Designing a minibinder against a Streptomyces serine protease

The target is a serine protease from Streptomyces, and the sequence used here may be just one domain of it. The site is a patch of loops and helical residues, with aromatic and aliphatic side chains lying among backbone groups and arginines.

Target sequence: MLSHEDALAEARAFLDRTLTDGQYTIVLQPELTKEHAVAWAVRFDSQEHLDTGDMTRAPFTRVVIVPKDGAEPPYFPPSHLSVAELNARLAGPAGSAGPAPVASGT

Starting binder, 81 residues: MEEELRKLLALMYKVFKARNIKVSISSDGEFEFEPPPNEKQNPLAGILNVREYYLKKYGSEAISEEEFLDLAKEVFKEMQQ

A model of the two together, with the target as the first chain:
């Protein structure tokens, strides 16, 4: 399962390959990032917004979902879901079908 | 304080225009966007960013999401005239 630090790294990589048009300088916000049962909701913003306080410089979507199961890729919240519906998904059911063959050193 | 929130919503409406996004309110009372939202450009998330900005100034309980969205619909209808 991905740690908080791992989720930040995965989010950075996803954002770098997904938001390629150069419109925003992406900054992760670890202190605003939330842990859910099955995923991390990694918050981010644009440096342009942070520097100016001008919300017209911020991206509309400022969260990326990073599943704790590292085999699943990060994604943006689906555009048709409310915050409540997204949070319900992140609380469960768990995405894994079975136990890991290794206890992962726990 | 509500007047400041209406000003922020008007600002978001102008952002939509600048990004070539048309917003309207359906007969069911839901936001409609042209072009349709996608994961990378979700204008509803942009609207909700306005609430987050406002709550940063006035505390997390200053307006509920439902109350905020009703206000946003009112403001956007007014600006479409």
């Amino acid at each position: 399962m991905l740690s908080h630090e791992d989720a930040l790294a995965e989010a950075r990589a996803f954002l770098d390959r997904t938001l390629t048009d150069g419109q925003y300088t992406i900054v992760l916000q670890p202190e605003l990032t939330k842990e859910h049962a099955v995923a991390w909701a990694v918050r981010f913003d644009s440096q342009e917004h942070l520097d100016t306080g001008d919300m017209t410089r911020a991206p509309f979507t400022r969260v990326v979902i990073v599943p704790k199961d590292g085999a699943e890729p990060p994604y943006f919240p689906p555009s048709h879901l409310s915050v409540a519906e997204l949070n319900a998904r992140l609380a469960g059911p768990a995405g894994s079908a079975g136990p890991a063959p290794v206890a992962s050193g726990t | 304080m509500e007047e400041e929130l209406r000003k922020l919503l008007a600002l978001m409406y102008k952002v939509f225009k600048a990004r070539n996004i048309k917003v309207s309110i359906s007969s069911d009372g839901e936001f409609e966007f042209e072009p349709p939202p996608n994961e990378k450009q979700n204008p509803l998330a942009g609207i909700l960013n306005v609430r987050e900005y406002y709550l940063k100034k006035y505390g997390s309980e200053a307006i509920s999401e439902e109350e905020f969205l009703d206000l946003a619909k009112e403001v956007f209808k007014e600006m479409q005239q």

The structures and binding changes described here are all computed, not measured. At the outset, the binder's first helix lies against target M55, T56 and F60, a loop reaches toward target F76 and S79, and the second helix meets target R62. Every substitution is made in the binder, on the best design so far.

1. This round combines M to W at position 12, Y to Q at position 53 and E to V at position 65. M12 grazes target M55 and F60, Y53 grazes target G53, and E65 has no steady contact. Compared with the starting design, the set produces looser predicted binding. The variant cannot be placed with confidence, and no one substitution can be blamed.

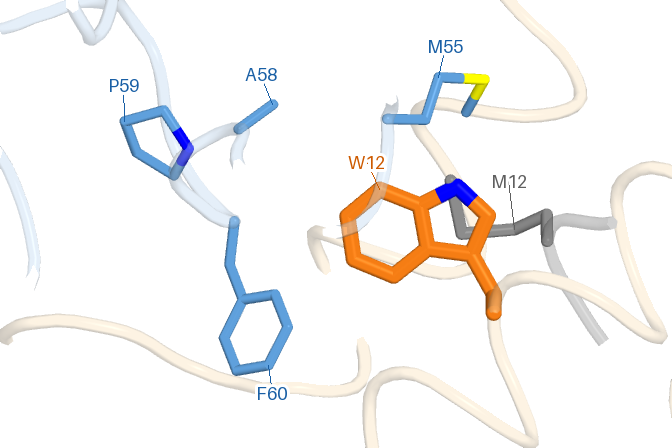
M to W at binder position 12 near target M55 and F60, with the old side chain gray, the new one orange and target residues blue. Only one of the repeated predictions is pictured each time, with dashes for its possible hydrogen bonds; the text counts only contacts that most of the models share.

2. The binder is altered by K to E at position 40, G to A at position 46 and N to A at position 49. K40 rests on target T18 and F76, G46 brushes target F60, and N49 hydrogen-bonds to target R62 and the F60 backbone. The modelled grip loosens, and no reliable pose emerges. Alanine cannot make the bonds of N49, which may contribute.

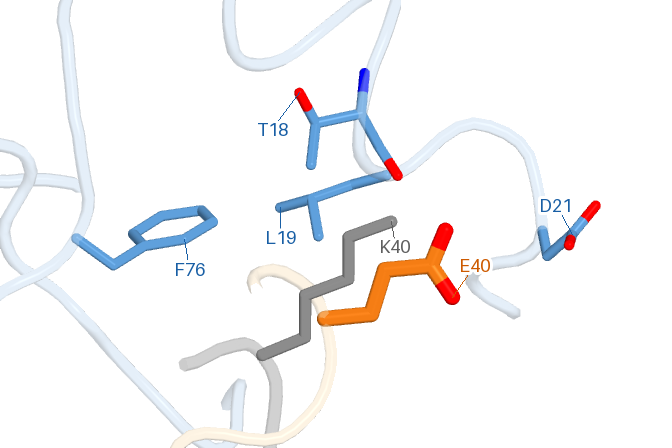
K to E at binder position 40, with target T18, L19, D21 and F76.

3. Next come M to V at position 12, F to Y at position 16 and N to E at position 49. M12 lightly touches target M55 and F60, F16 lies against F60, and N49 bonds to target F60 and R62. Should these be adopted, the target is expected to be held more weakly. The pose is uncertain, and the three effects cannot be separated.

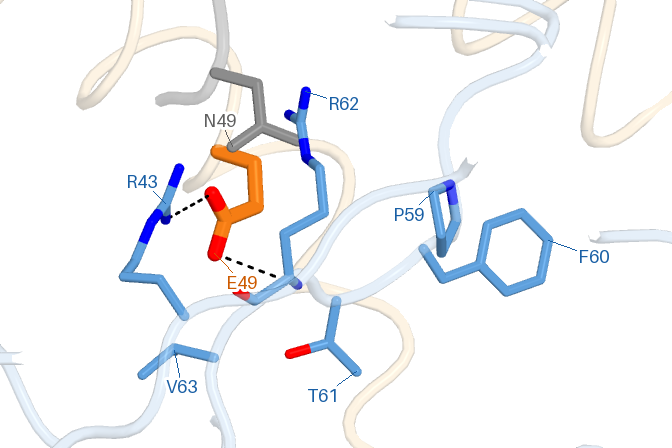
N to E at binder position 49, with target R43, F60 and R62.

4. N to Q at position 49 lengthens the amide that bridges target R62 and the F60 backbone. Under this substitution, predicted binding is worse, with no dependable pose. The extra methylene may put the amide out of register in this setting.

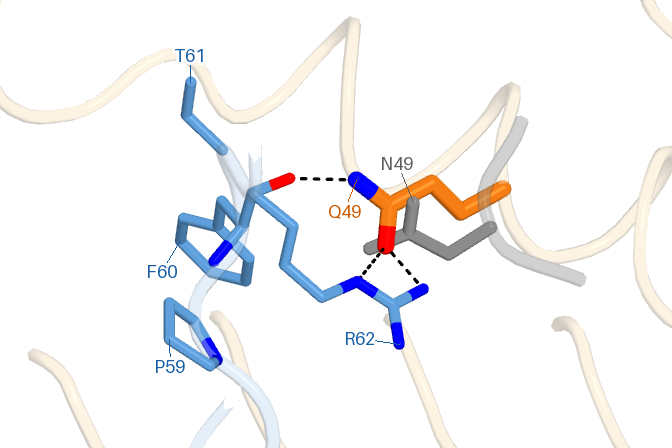
N to Q at binder position 49, with target P59, F60, T61 and R62.

5. Here N to Q at position 49 joins P to M at position 35 and Q to E at position 41. P35 has no steady contact, Q41 rests on target F60, and N49 bonds to F60 and R62. The predicted effect is favorable, and all three are carried forward. The pose shifts: E41 lies against target L19, Y24 and F60 and hydrogen-bonds to Y24 and the F60 backbone, while Q49 bonds to target R62 and the P59 backbone. M35 makes no steady contact. Binder R19 gains a bond to target Q23 and loses one to the T56 backbone, and binder N42 now bonds to target S79. Since Q49 alone fares worse, its value seems to depend on its companions, plausibly E41 anchoring the new pose.

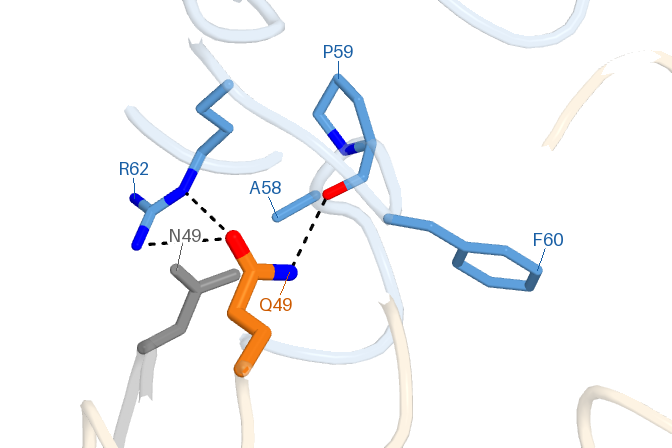
N to Q at binder position 49, with target A58, P59, F60 and R62.

6. E to P at position 41 replaces the glutamate bonded to target Y24 and the F60 backbone. Against the best design so far, it produces much looser predicted binding, and the binder has no convincing placement. Proline's side chain cannot accept those hydrogen bonds, and its ring may also distort the loop.

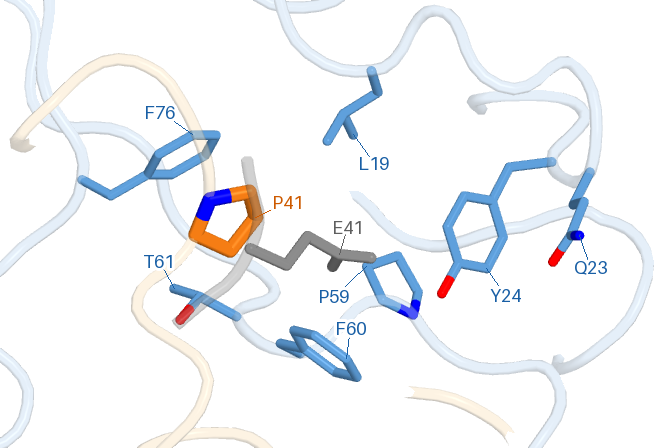
E to P at binder position 41, with target L19, Y24 and F60.

7. The binder is altered by G to A at position 46, where glycine just brushes target F60. The computed grip stays about as it was, and glycine is retained. The new methyl meets F60 and binder Q49 gains a bond to the F60 backbone, but binder A45 leaves that residue and binder Y53 loses a bond to target H49. Gains and losses appear to cancel.

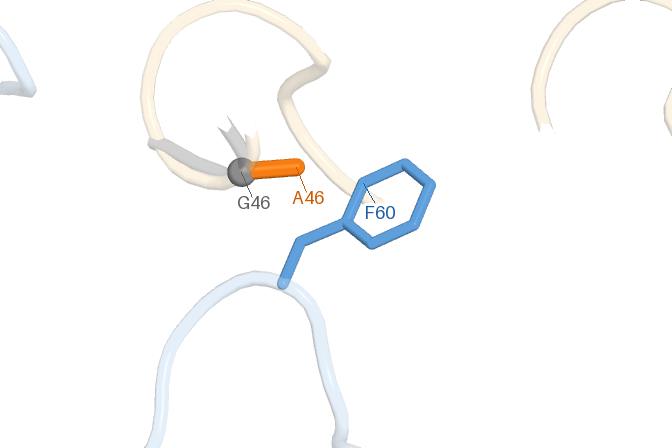
G to A at binder position 46, with target F60.

8. L to R at position 44 replaces a leucine resting on target S79. With it, the target is predicted to be held far more tightly, and it is carried forward. R44 hydrogen-bonds to the S79 backbone and lies along both S79 and target H80, although binder A45 loses contact with target F60. Arginine probably suits this loop because it offers a long packing surface tipped with donors for a backbone carbonyl.

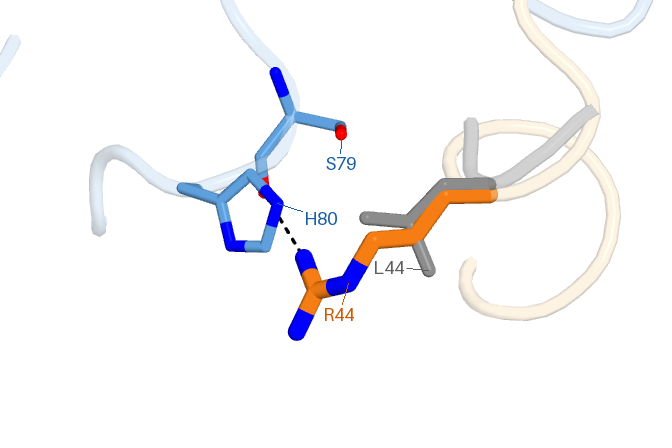
L to R at binder position 44, with target S79 and H80.

9. L to W at position 8 enlarges a side chain that sits against target M55. Under this substitution, modelled binding is worse, so leucine stays. Tryptophan still touches only M55, and the contacts do not explain the decline.

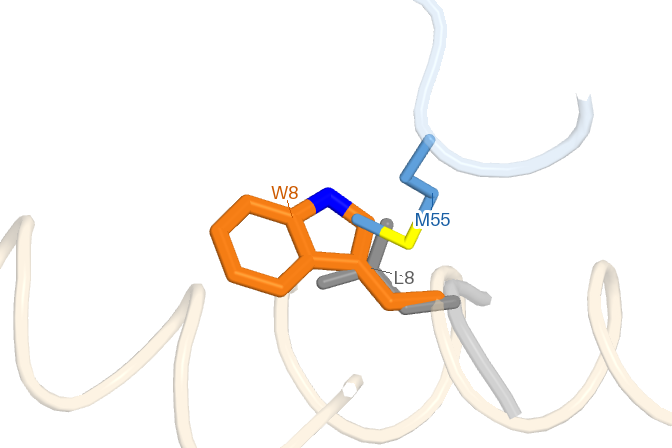
L to W at binder position 8, with target M55.

10. E to K at position 41 reverses the charge of the residue nestled against target L19, Y24 and F60. The predicted effect is strongly unfavorable, leaving no credible pose. Lysine donates hydrogen bonds where glutamate accepts them, so this result and the proline both suggest a need for an acceptor here.

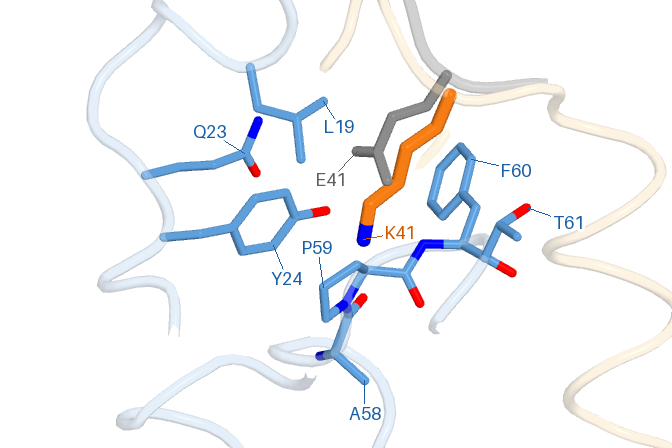
E to K at binder position 41, overlaid on the earlier design's pose, with target L19, Y24 and F60.

11. This round brings L to V at position 8, R to Q at position 19 and Y to L at position 53. L8 and Y53 touch target M55, while R19 bonds to target Q23 and Y24 and rests on F60. Relative to the best design so far, the trio produces much looser predicted binding and no settled pose. All three side chains shrink, and any of them could be responsible.

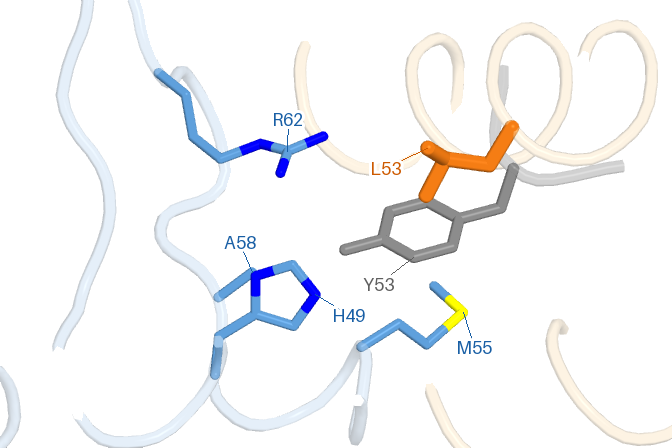
Y to L at binder position 53, overlaid on the earlier design's pose, with target H49, M55, A58 and R62.

12. The binder is altered by R to M at position 19 alone, replacing the arginine that spans target Q23, Y24 and F60. Its modelled grip loosens sharply, and the pose becomes unreliable. Methionine is long and nonpolar, so packing alone seems insufficient without the guanidinium's hydrogen bonds. Losing arginine could also account for round 11.

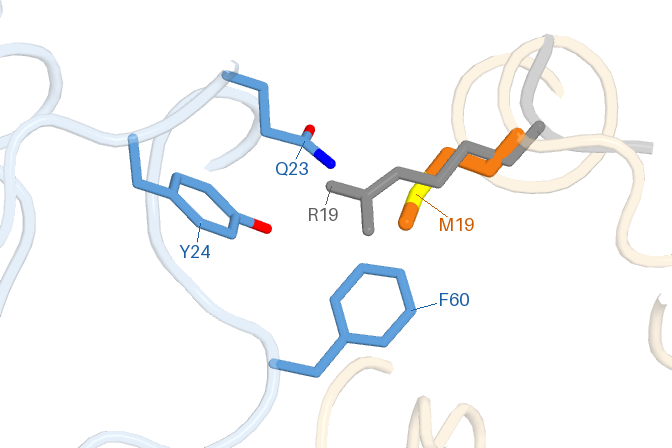
R to M at binder position 19, overlaid on the earlier design's pose, with target Q23, Y24 and F60.

13. Y to F at position 53 removes the hydroxyl from a ring lying on target M55. Once it is adopted, the target is expected to be held more tightly, and phenylalanine is carried forward. F53 contacts target H49 and R62 as well as M55. A wholly nonpolar ring can probably settle among them with no hydroxyl to accommodate.

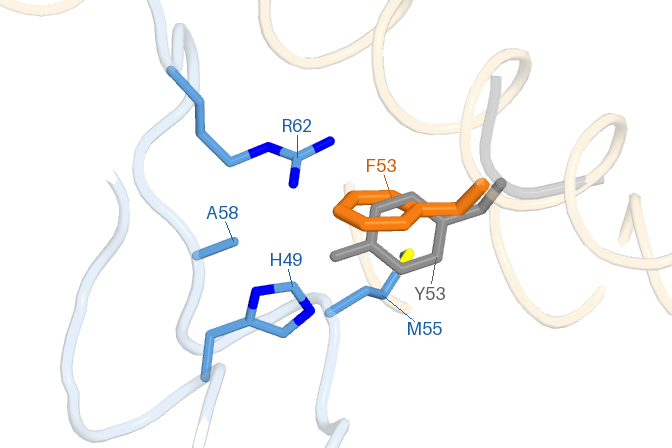
Y to F at binder position 53, with target H49, M55, A58 and R62.

14. Q to N at position 49 shortens the amide that now bonds to target R62 and the backbone of P59 and F60. Under this reversal, predicted binding is worse, and glutamine stays. N49 keeps those bonds but packs against F60 instead of R62. Binder E52 gains a salt bridge to target R43 and binder F53 meets target A58, while binder K40 and R44 lose target T18 and H80, respectively. Taken with round 4, this suggests that the preferred length depends on the surrounding interface.

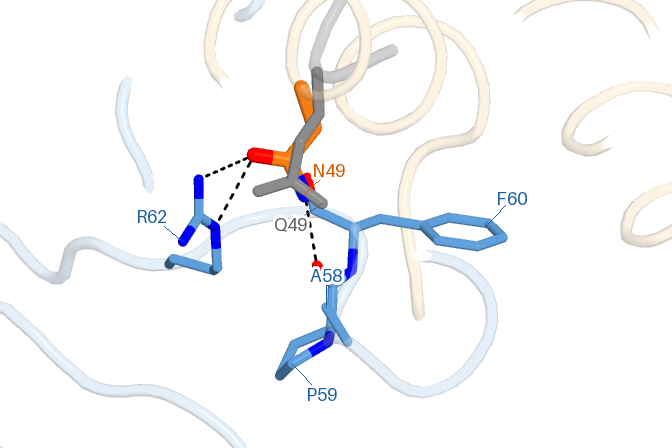
Q to N at binder position 49, with target A58, P59, F60 and R62.

15. F to H at position 53 changes the ring set among target H49, M55 and R62. The computed effect is unfavorable. Histidine keeps only the M55 contact. Like tyrosine, it carries a polar group, and being smaller it probably fills the space less well too.

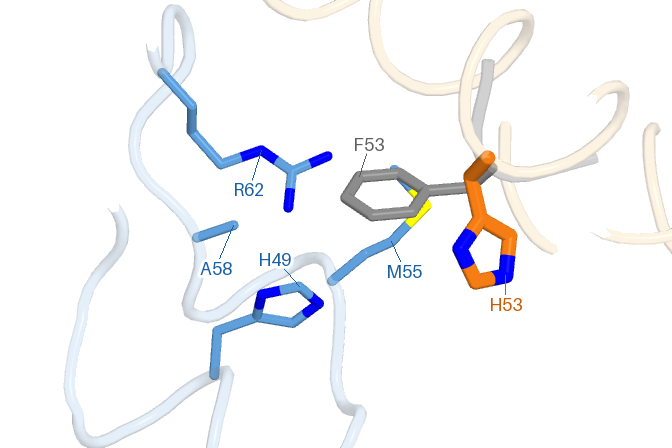
F to H at binder position 53, with target H49, M55, A58 and R62.

16. V to D at position 50 replaces a valine in contact with target M55. Compared with the best design so far, it produces far looser predicted binding, without a trustworthy pose. Burying a carboxylate against methionine is likely to be costly, and aspartate is also a poor helix former.

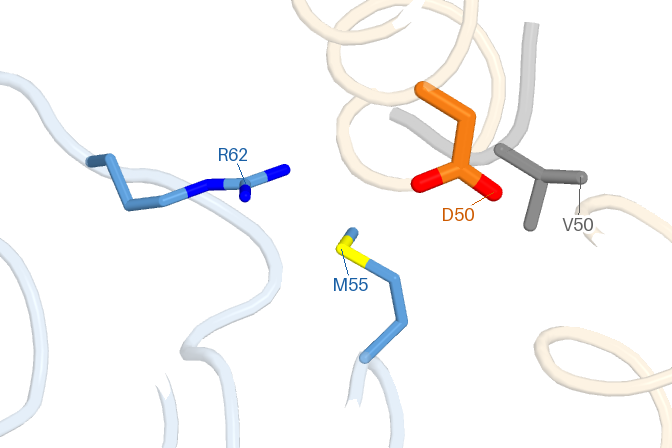
V to D at binder position 50, with target M55 and R62.

17. The binder is altered by M to P at position 1, L to W at position 8 and E to K at position 67. Only L8 has a steady partner, target M55. The predicted grip is roughly unchanged, and the set is not kept. W8 touches M55, while P1 and K67 stay off the interface. The contacts do not show why this differs from round 9.

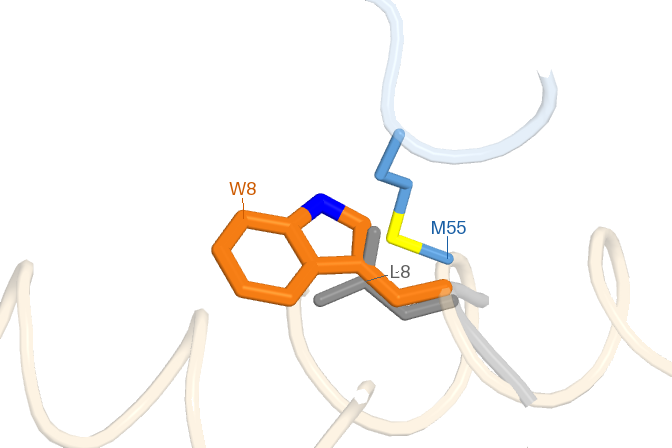
L to W at binder position 8, with target M55.

18. D to N at position 70 removes a charge from the third helix, at a position with no steady target contact. If it is adopted, the target is expected to be held about equally tightly, so aspartate remains. N70 makes no steady contact either, which probably explains the indifference.

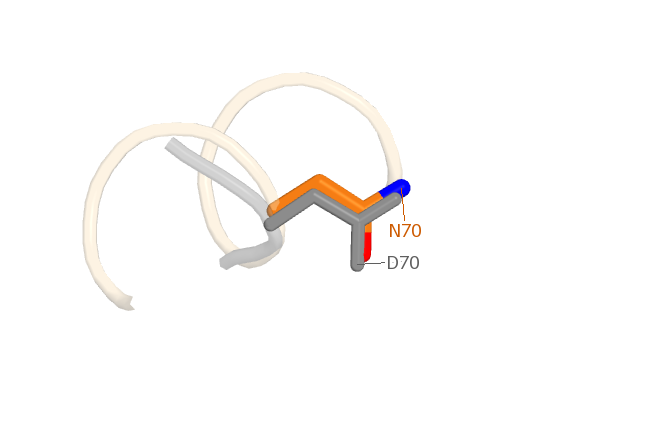
D to N at binder position 70, with no target residue near enough to draw.

19. Q to E at position 49 puts a carboxylate in place of the amide bonded to target P59, F60 and R62. Under it, predicted binding is much worse. E49 forms a salt bridge with target R43 and still leans on R62, but all three hydrogen bonds disappear. Binder R44 also loses target H80 and its bond to S79, and binder F53 loses target H49, against only a little new packing elsewhere. An amide both donates and accepts, which probably matters more here than matching the nearby positive charge.

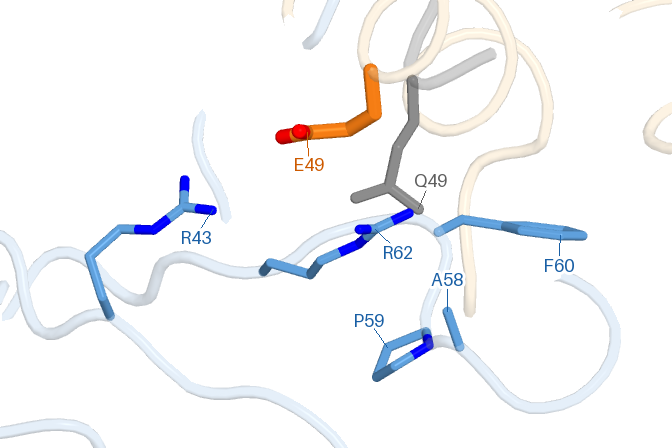
Q to E at binder position 49, with target R43, P59, F60 and R62.

The best design overall comes from round 13. It carries M35, E41, R44, Q49 and F53, has a confidently modelled interface, and is predicted to bind far better than the start.

Final binder: MEEELRKLLALMYKVFKARNIKVSISSDGEFEFEMPPNEKENPRAGILQVREFYLKKYGSEAISEEEFLDLAKEVFKEMQQ

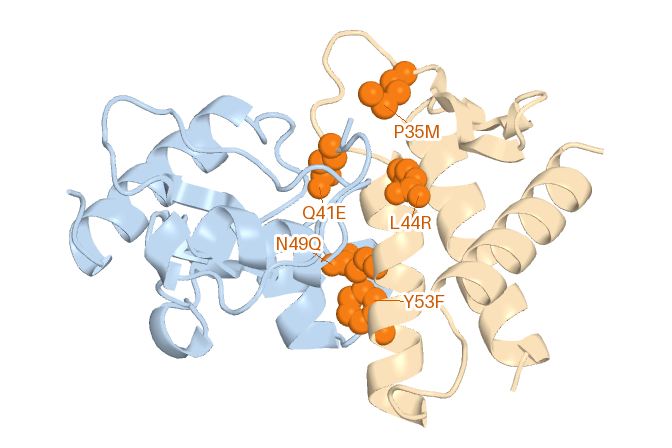
The final complex, with the target pale blue, the binder pale orange and the side chains that differ from the start as orange spheres.

The predictions favor a binder that surrounds target F60 with packing and secures the loops around it with hydrogen bonds. Binder V15 and F16 supply nonpolar cover, R19 donates bonds toward target Q23 and Y24, and E41 engages target Y24 and the F60 backbone. Arginine is favored at position 44, against target S79 and H80. Position 49 prefers an amide for target R62 and the neighboring backbone, with glutamine ahead only once positions 35 and 41 have changed, while binder E52 pairs with R62. Target M55 is best met by the nonpolar L8, V50 and F53.

The predictions argue against proline or lysine at position 41, methionine at 19, acids at 49 or 50, and polar rings at 53. Extra bulk at 8 or 46 brings no predicted gain, and neither does removing the distant charge at 70.